Client: The target is a bifunctional deaminase-reductase domain protein from Thermomonosporaceae, with this sequence: MRRLLPEPAARIDPFEEYGRVTGPWLRVGMVLSADGSVTDEQGWSDGLGGAADFAVFRTLRALADAIVVGAATVRTGRVGPARLRDDLRPRRAALGKRGPAPIVVVTRRAELDWRLPLFTAAQTPTLVVTARSAAAAVPAHVPVIAVAETGEGLDLAEAVHRLREEHGLAHLLCEGGPHLAAALLRAGLVDELCLNVAPTLIGGRHHTRLLADLDARVELRLSAVYTAEDVLFLRYLTRR

The starting minibinder is: MSKKVEAIINYIKEKFKKDKDYKKAIASIIAFIKEGGEENAKLMKGVLFRYLRDIEVDPSELDKLLN

The two are predicted to dock like this:
Amino acid sequence: MRRLLPEPAARIDPFEEYGRVTGPWLRVGMVLSADGSVTDEQGWSDGLGGAADFAVFRTLRALADAIVVGAATVRTGRVGPARLRDDLRPRRAALGKRGPAPIVVVTRRAELDWRLPLFTAAQTPTLVVTARSAAAAVPAHVPVIAVAETGEGLDLAEAVHRLREEHGLAHLLCEGGPHLAAALLRAGLVDELCLNVAPTLIGGRHHTRLLADLDARVELRLSAVYTAEDVLFLRYLTRR
Amino acid sequence: MSKKVEAIINYIKEKFKKDKDYKKAIASIIAFIKEGGEENAKLMKGVLFRYLRDIEVDPSELDKLLN
């Protein structure tokens, strides 16, 4: 993997490169086609960027304290039990982090299939963030963070605060989908956007947008650019 | 259990038989598929595609079995 910006380097280690953040952090990690779709023509994101994209995806998960996803991602079968590859386990352990990062599912109504392996067989137990009014629907064996409702969803600032303070999960990776990523941006909770641009065009008929609605334009600052296997890896910081 | 569902389960068992990291997750996915048949197998498509790519296996064979 080659760094193009800020200073060119012929070969970088993604674990060191993406790992240079400290303290509390929230990044959104997503892949898109060159024409802006987060899914291919069959509705899958995992195949868009190929092996290079997938290597960064594994790296981001290995660096994170928790992996945050929306309920729609769970309902469509796109997230499974959290896990950690053998080659990343010692590197994550050197950061003082044991086992794979837990999956955190954000769901307003807790309307999920609790029989899914995500809830029954995760090596690190999956956590659920939901409304106080819906918390009773979460099975007793599934850890829950019940937060206030807001006009368009959940109080994500409360959720992030409690993930960090009550569960020690300081570094958060949001893997989408579009509604959750947008909600985190609207709440001003996103520090970094990690976008991988795949060398493919999907066309408008099959597009799934990167983000749902924002209240206002969010300005970004380009912090780094990498390339591998015709994939462009972009790191943007949000402007505060 | 249908021959189609059995073929899917046998494919999963074969591809992950030497893998230690996904052992618990794969066992749970197989149990879930045995419980709900083809419907549950299709629901696990995305998870299984990701796992296969993670162990560097082309998921197209599983796609054919699911269709």
């Amino acid at each position: 993997m080659r760094r193009l910006l800020p200073e060119p380097a012929a070969r970088i280690d993604p674990f060191e490169e993406y790992g240079r953040v400290t303290g509390p952090w929230l990044r959104v990690g997503m892949v898109l086609s060159a024409d802006g779709s987060v899914t291919d023509e069959q509705g899958w994101s995992d195949g868009l960027g190929g092996a290079a994209d997938f290597a960064v995806f594994r790296t981001l998960r290995a660096l994170a304290d928790a992996i945050v996803v929306g309920a729609a991602t769970v309902r469509t079968g796109r997230v499974g039990p959290a896990r950690l590859r053998d080659d990343l386990r010692p590197r994550r352990a050197a950061l003082g982090k044991r086992g794979p990062a837990p999956i955190v599912v954000v769901t307003r109504r807790a309307e999920l299939d609790w029989r899914l392996p995500l809830f029954t067989a995760a090596q690190t137990p999956t956590l659920v963030v939901t409304a106080r009014s819906a918390a009773a629907a979460v099975p007793a064996h599934v850890p829950v963070i019940a937060v206030a409702e807001t006009g368009e969803g959940l109080d994500l600032a409360e959720a992030v605060h409690r993930l960090r303070e009550e569960h020690g999960l300081a570094h958060l990776l949001c893997e989408g989908g579009p509604h959750l990523a947008a909600a985190l941006l609207r709440a001003g909770l996103v520090d970094e956007l990690c976008l991988n641009v795949a060398p493919t065009l999907i066309g408008g008929r099959h597009h799934t947008r990167l983000l749902a609605d924002l209240d206002a334009r969010v300005e970004l600052r380009l912090s780094a650019v990498y390339t591998a296997e015709d994939v462009l890896f972009l790191r943007y910081l949000t402007r505060r | 259990m249908s021959k189609k569902v059995e073929a899917i389960i046998n494919y999963i068992k074969e591809k992950f038989k030497k893998d230690k990291d996904y052992k618990k997750a794969i066992a749970s996915i197989i149990a879930f598929i045995k419980e709900g048949g083809e419907e549950n197998a299709k629901l696990m498509k995305g998870v299984l595609f990701r796992y296969l790519r993670d162990i560097e296996v082309d998921p197209s064979e599983l796609d054919k079995l699911l269709n």

Consultant: All structures and binding effects here are computed predictions, not measurements.

Client: What happens with glutamine in place of the binder's Phe32?

Consultant: The swap is predicted to impair binding. Phe32, in the second helix, lies against the target's Arg115, Leu116 and Pro117. Glutamine keeps touching Arg115 and hydrogen-bonds to its backbone, but loses the other two. A polar bond seems a poor trade for covering that largely nonpolar patch.

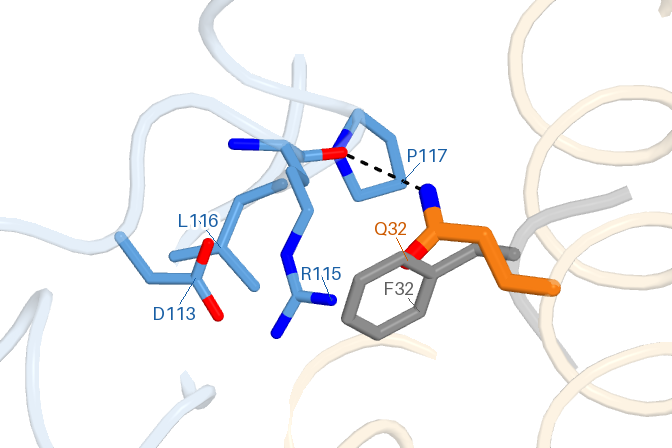
Glutamine in place of Phe32, near the target's Arg115, Leu116 and Pro117, with the old side chain gray, the new one orange and target residues blue. These views use one predicted model apiece and draw its polar contacts as dashes; only those that persist from model to model count as bonds in the text.

Client: And valine in place of Phe32?

Consultant: That mutant ranks far lower. It has no reliable modelled placement on the target, so there are no new contacts to read. Being nonpolar is apparently not enough here, and valine may lack the ring's reach.

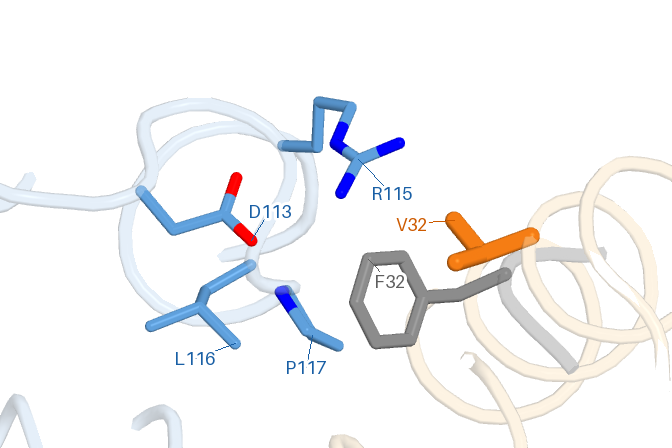
Valine in place of Phe32, with the target's Arg115, Leu116 and Pro117.

Client: What about tryptophan in place of Ser28, in the same helix?

Consultant: It is predicted to impair binding severely. The serine touches the target's Pro117 and hydrogen-bonds to its Thr120. With tryptophan, how the binder sits becomes uncertain. I suspect the large ring cannot fit where a small hydroxyl does.

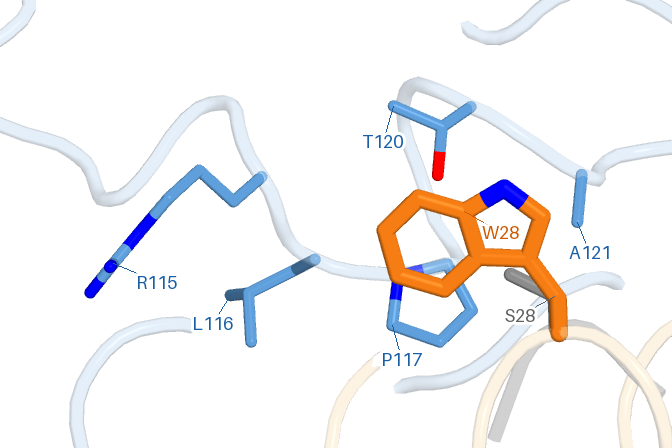
Tryptophan in place of Ser28, with the target's Pro117, Thr120 and Ala121.

Client: How does aspartate in place of Glu56 fare?

Consultant: It ranks higher and becomes the reference. Glu56, in the loop after the third helix, makes no lasting contact, whereas aspartate forms a salt bridge with the target's Arg85. The binder's Asp19 also gains one with the target's Arg83. The charge is unchanged, so the shorter side chain probably positions it better.

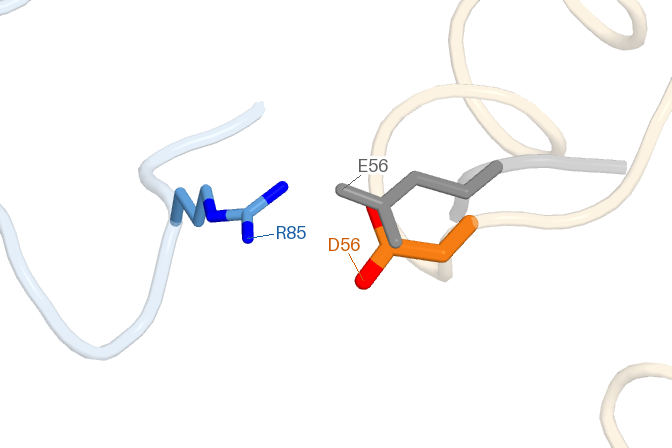
Aspartate in place of Glu56, with the target's Arg85.

Client: From there, what does glutamine in place of Asp56 do?

Consultant: This mutant ranks lower. The neutral amide gives up the salt bridge to the target's Arg85 and finds no stable partner. The binder's Asp54 gains contact with that arginine, but its Glu35 loses a bridge to the target's Arg115. Polarity alone seems insufficient at position 56.

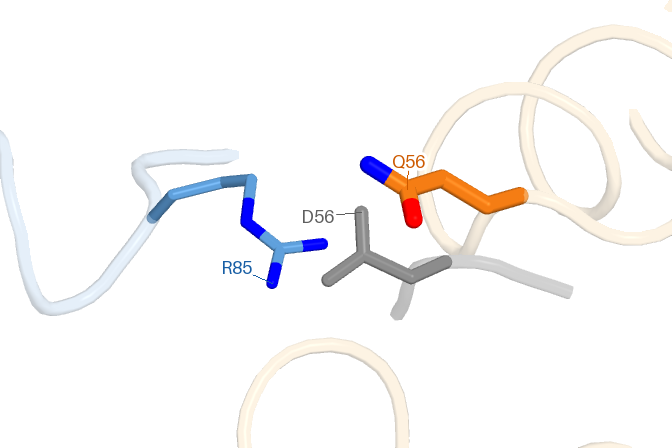
Glutamine in place of Asp56, with the target's Arg85.

Client: What of glutamine in place of Arg50, in the third helix?

Consultant: The swap is predicted to improve binding, and joins Asp56 in the reference. The arginine touches the target's Phe54 and Phe57 and forms salt bridges with its Asp46 and Glu175, but sits near its positively charged Arg61. Glutamine stays against Phe54 and hydrogen-bonds to the backbone of the target's Arg78. That bond and relief from repulsion plausibly outweigh the lost bridges.

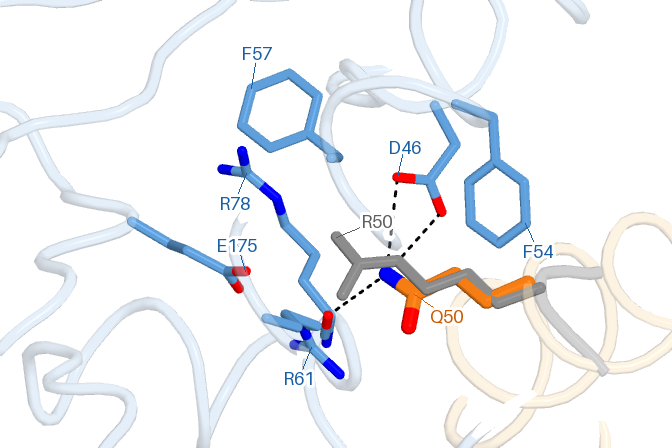
Glutamine in place of Arg50, with the target's Asp46, Phe54, Arg61, Arg78 and Glu175.

Client: Next door, what about phenylalanine in place of Tyr51?

Consultant: The mutant ranks far below the reference. Both rings lie against the target's Arg83, but only tyrosine has the hydroxyl to bond with the backbone of the target's Pro81. The binder's Asp19 also loses its salt bridge, and its Gln50 trades the bond to the target's Arg78 for one to Arg83. Although the binder's Asp54 gains a bridge to the target's Arg58, the hydroxyl appears to anchor a wider network.

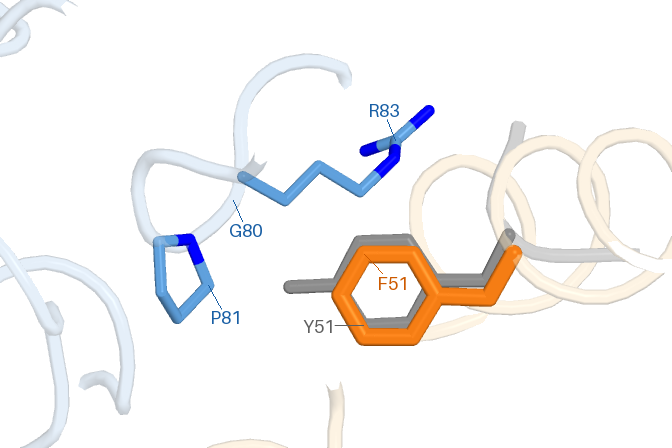
Phenylalanine in place of Tyr51, with the target's Pro81 and Arg83.

Client: And lysine in place of Asp56?

Consultant: Lysine is predicted to impair binding sharply. The salt bridge with the target's Arg85 goes, and no lasting contact replaces it at this position. New links elsewhere, from the binder's Tyr22 and Asp54 to the target's Arg83 and Arg58 respectively, do not rescue it. A positive charge near Arg85 is likely repelled, which would explain a heavier penalty than glutamine's.

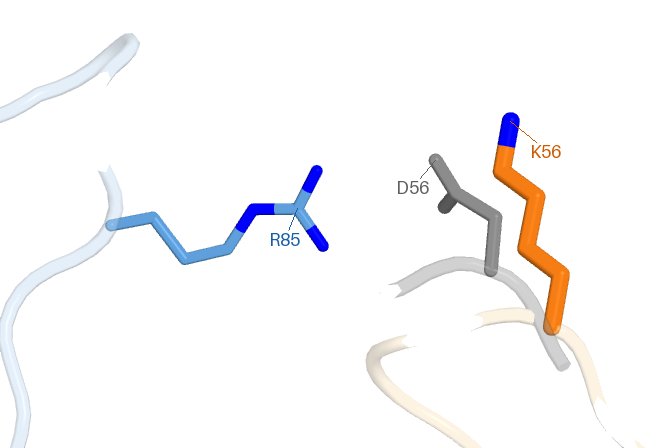
Lysine in place of Asp56, with the target's Arg85.

Client: What does histidine in place of Lys24 do?

Consultant: It ranks lower. Lys24, in the second helix, rests against the target's Ala121, which histidine only grazes. The long, flexible lysine may reach that small nonpolar side chain more easily than a short, rigid ring can.

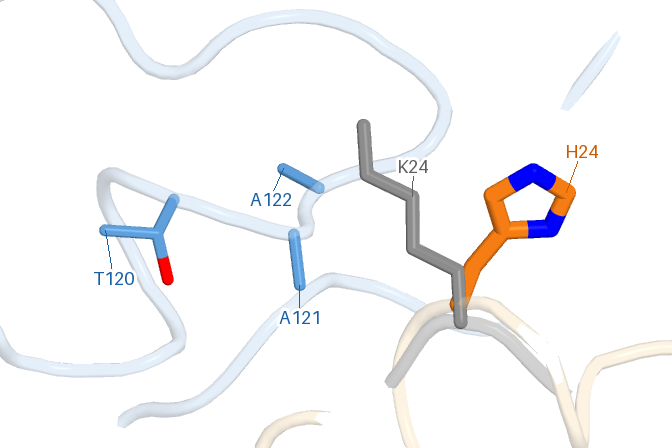
Histidine in place of Lys24, with the target's Thr120, Ala121 and Ala122.

Client: How about tryptophan in place of Ile29?

Consultant: That swap is predicted to impair binding. Either side chain touches the target's Pro117, but with tryptophan the binder's Ser28 loses its hold on the target's Pro117 and Thr120, and its Lys24 leaves the target's Ala121. The bulk seems to displace the second helix, and new contacts elsewhere, from the binder's Tyr22, Gln50 and Arg53, do not compensate.

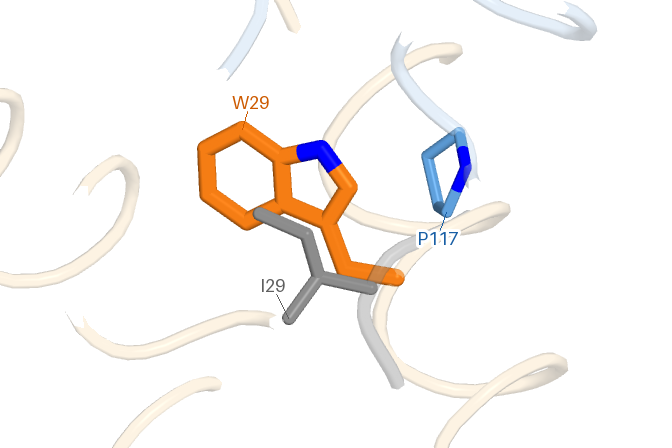
Tryptophan in place of Ile29, with the target's Pro117.

Client: And isoleucine in place of Val47?

Consultant: The mutant ranks lower. Both residues sit in the third helix against the target's Val79 and Gly80, so the contacts do not explain the difference. An extra methylene group could crowd that loop, but this is a guess.

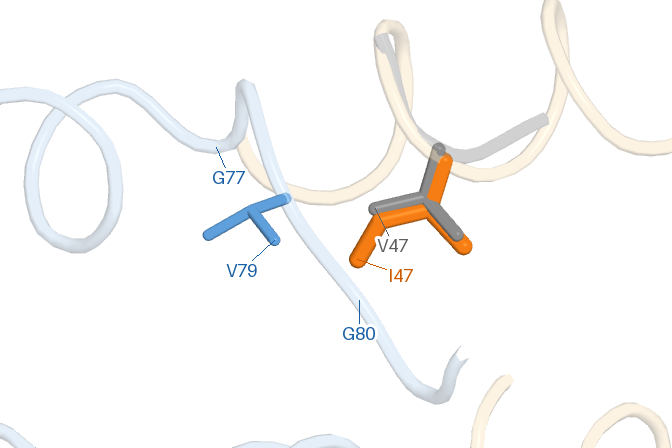
Isoleucine in place of Val47, with the target's Val79 and Gly80.

Client: What happens with glutamine in place of Asp19?

Consultant: It is predicted to impair binding. Asp19, in the loop before the second helix, forms a salt bridge with the target's Arg83, while glutamine has no consistent partner. The binder's Gln50 picks up a hydrogen bond to that arginine, and its Asp54 a bridge to the target's Arg58, but the lost charge pair seems to matter more.

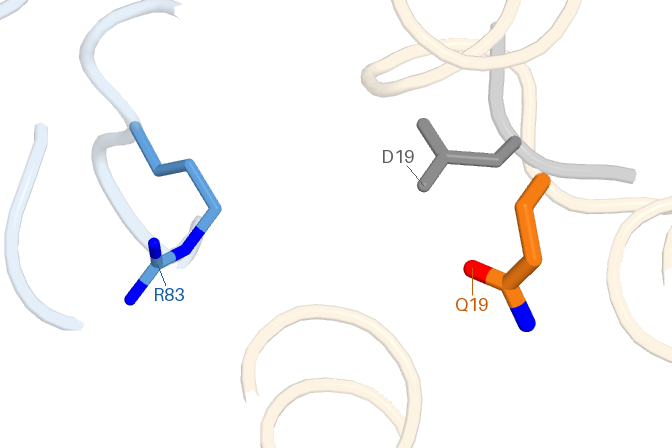
Glutamine in place of Asp19, with the target's Arg83.

Client: In that same loop, what about asparagine in place of Tyr22?

Consultant: The ranking is essentially unchanged, and the reference keeps tyrosine. Tyr22 lies along the target's Arg83 and hydrogen-bonds to the backbone of its Leu84. Asparagine keeps the first contact and drops the second, while the binder's Asp21 comes to touch the target's Arg89. The ring and its bond appear dispensable, or are offset by that gain.

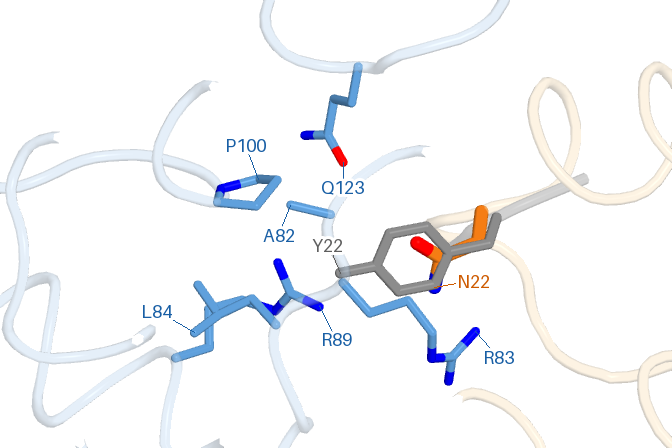
Asparagine in place of Tyr22, with the target's Arg83, Leu84 and Arg89.

Client: And alanine in place of Asp19?

Consultant: This one ranks much lower. The salt bridge to the target's Arg83 disappears, and the binder's Ser28 also slips off the target's Pro117. Both replacements point to the value of the negative charge. Alanine may fare worse than glutamine because no new contacts soften the loss.

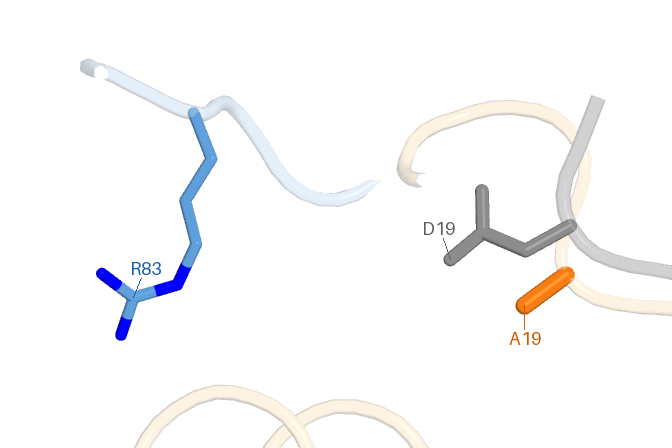
Alanine in place of Asp19, with the target's Arg83.

Client: What does tyrosine in place of Ala25 do?

Consultant: It ranks about level with the reference, which keeps alanine. From the second helix, Ala25 touches the target's Pro81, and tyrosine extends to its Pro117 and Ala121 too. The binder's Arg53 and Asp54 gain salt bridges, but its Lys24 loses the target's Ala121 and its Ser28 loses the bond to the target's Thr120. Gains and losses seem to cancel.

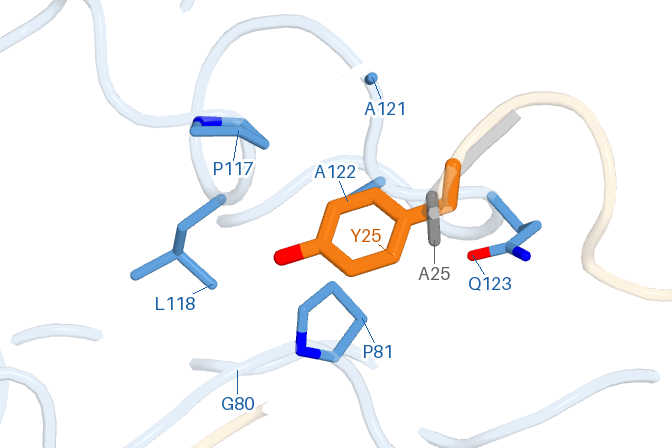
Tyrosine in place of Ala25, with the target's Pro81, Pro117 and Ala121.

Client: How does serine in place of Gly46 fare?

Consultant: Serine is predicted to improve binding and is carried forward. The glycine, in the third helix, only brushes the target's Trp44, Asp46 and Gly77. Serine nestles against the target's Trp44 and Arg78 and hydrogen-bonds to its Asp46, while the binder's Leu43 gains contact with the target's Thr76. A small polar side chain apparently fills a gap, and may also steady the helix.

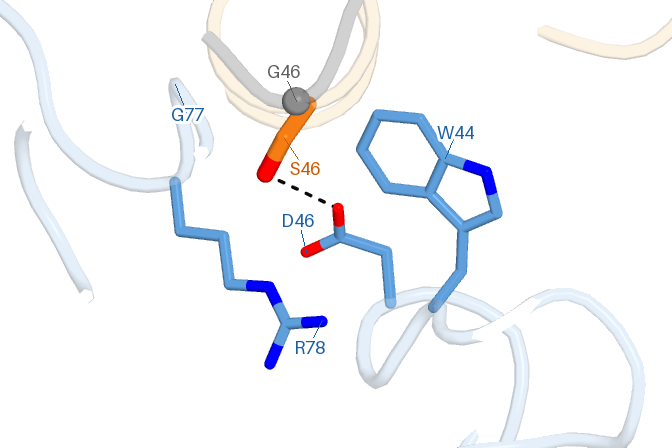
Serine in place of Gly46, with the target's Trp44, Asp46 and Arg78.

Client: Which design is best overall?

Consultant: The one combining Ser46, Gln50 and Asp56. It ranks far above the start, and its interface is predicted with confidence. Its sequence is: MSKKVEAIINYIKEKFKKDKDYKKAIASIIAFIKEGGEENAKLMKSVLFQYLRDIDVDPSELDKLLN

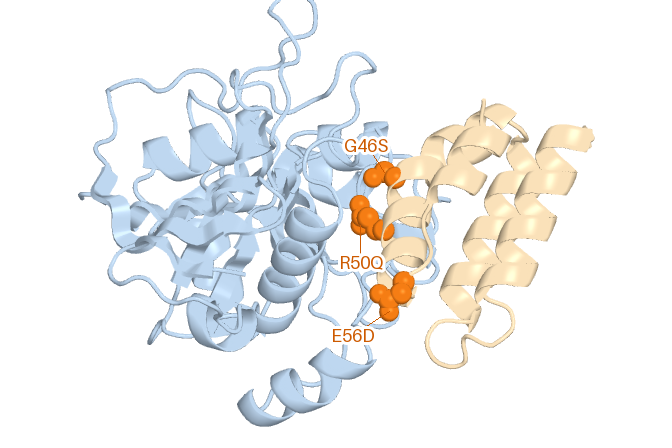
The whole final complex, with the target pale blue, the binder pale orange and side chains that differ from the start as orange spheres.

Client: So what does this target want from a binder?

Consultant: The predictions favor well-placed negative charge facing its arginines, with the binder's Asp19 and Asp54 at the target's Arg83 and its Asp56 at Arg85. Asp54 is never swapped, so only its contacts speak for it. In the binder's third helix, they favor a small hydrogen-bonding serine at 46, valine at 47, neutral glutamine at 50 and tyrosine with its hydroxyl at 51. Around the target's Pro117, the binder does best with a small polar residue at 28, a moderate nonpolar one at 29 and an aromatic ring at 32, with Lys24 reaching the target's Ala121 nearby. Binder positions 22 and 25 tolerate the swaps tried.

The predictions argue against neutralizing the binder's charge at 19 or 56, and against positive charge at 50 or especially 56. They also disfavor extra bulk at 28, 29 or 47, histidine at 24, and losing either the ring at 32 or the hydroxyl at 51.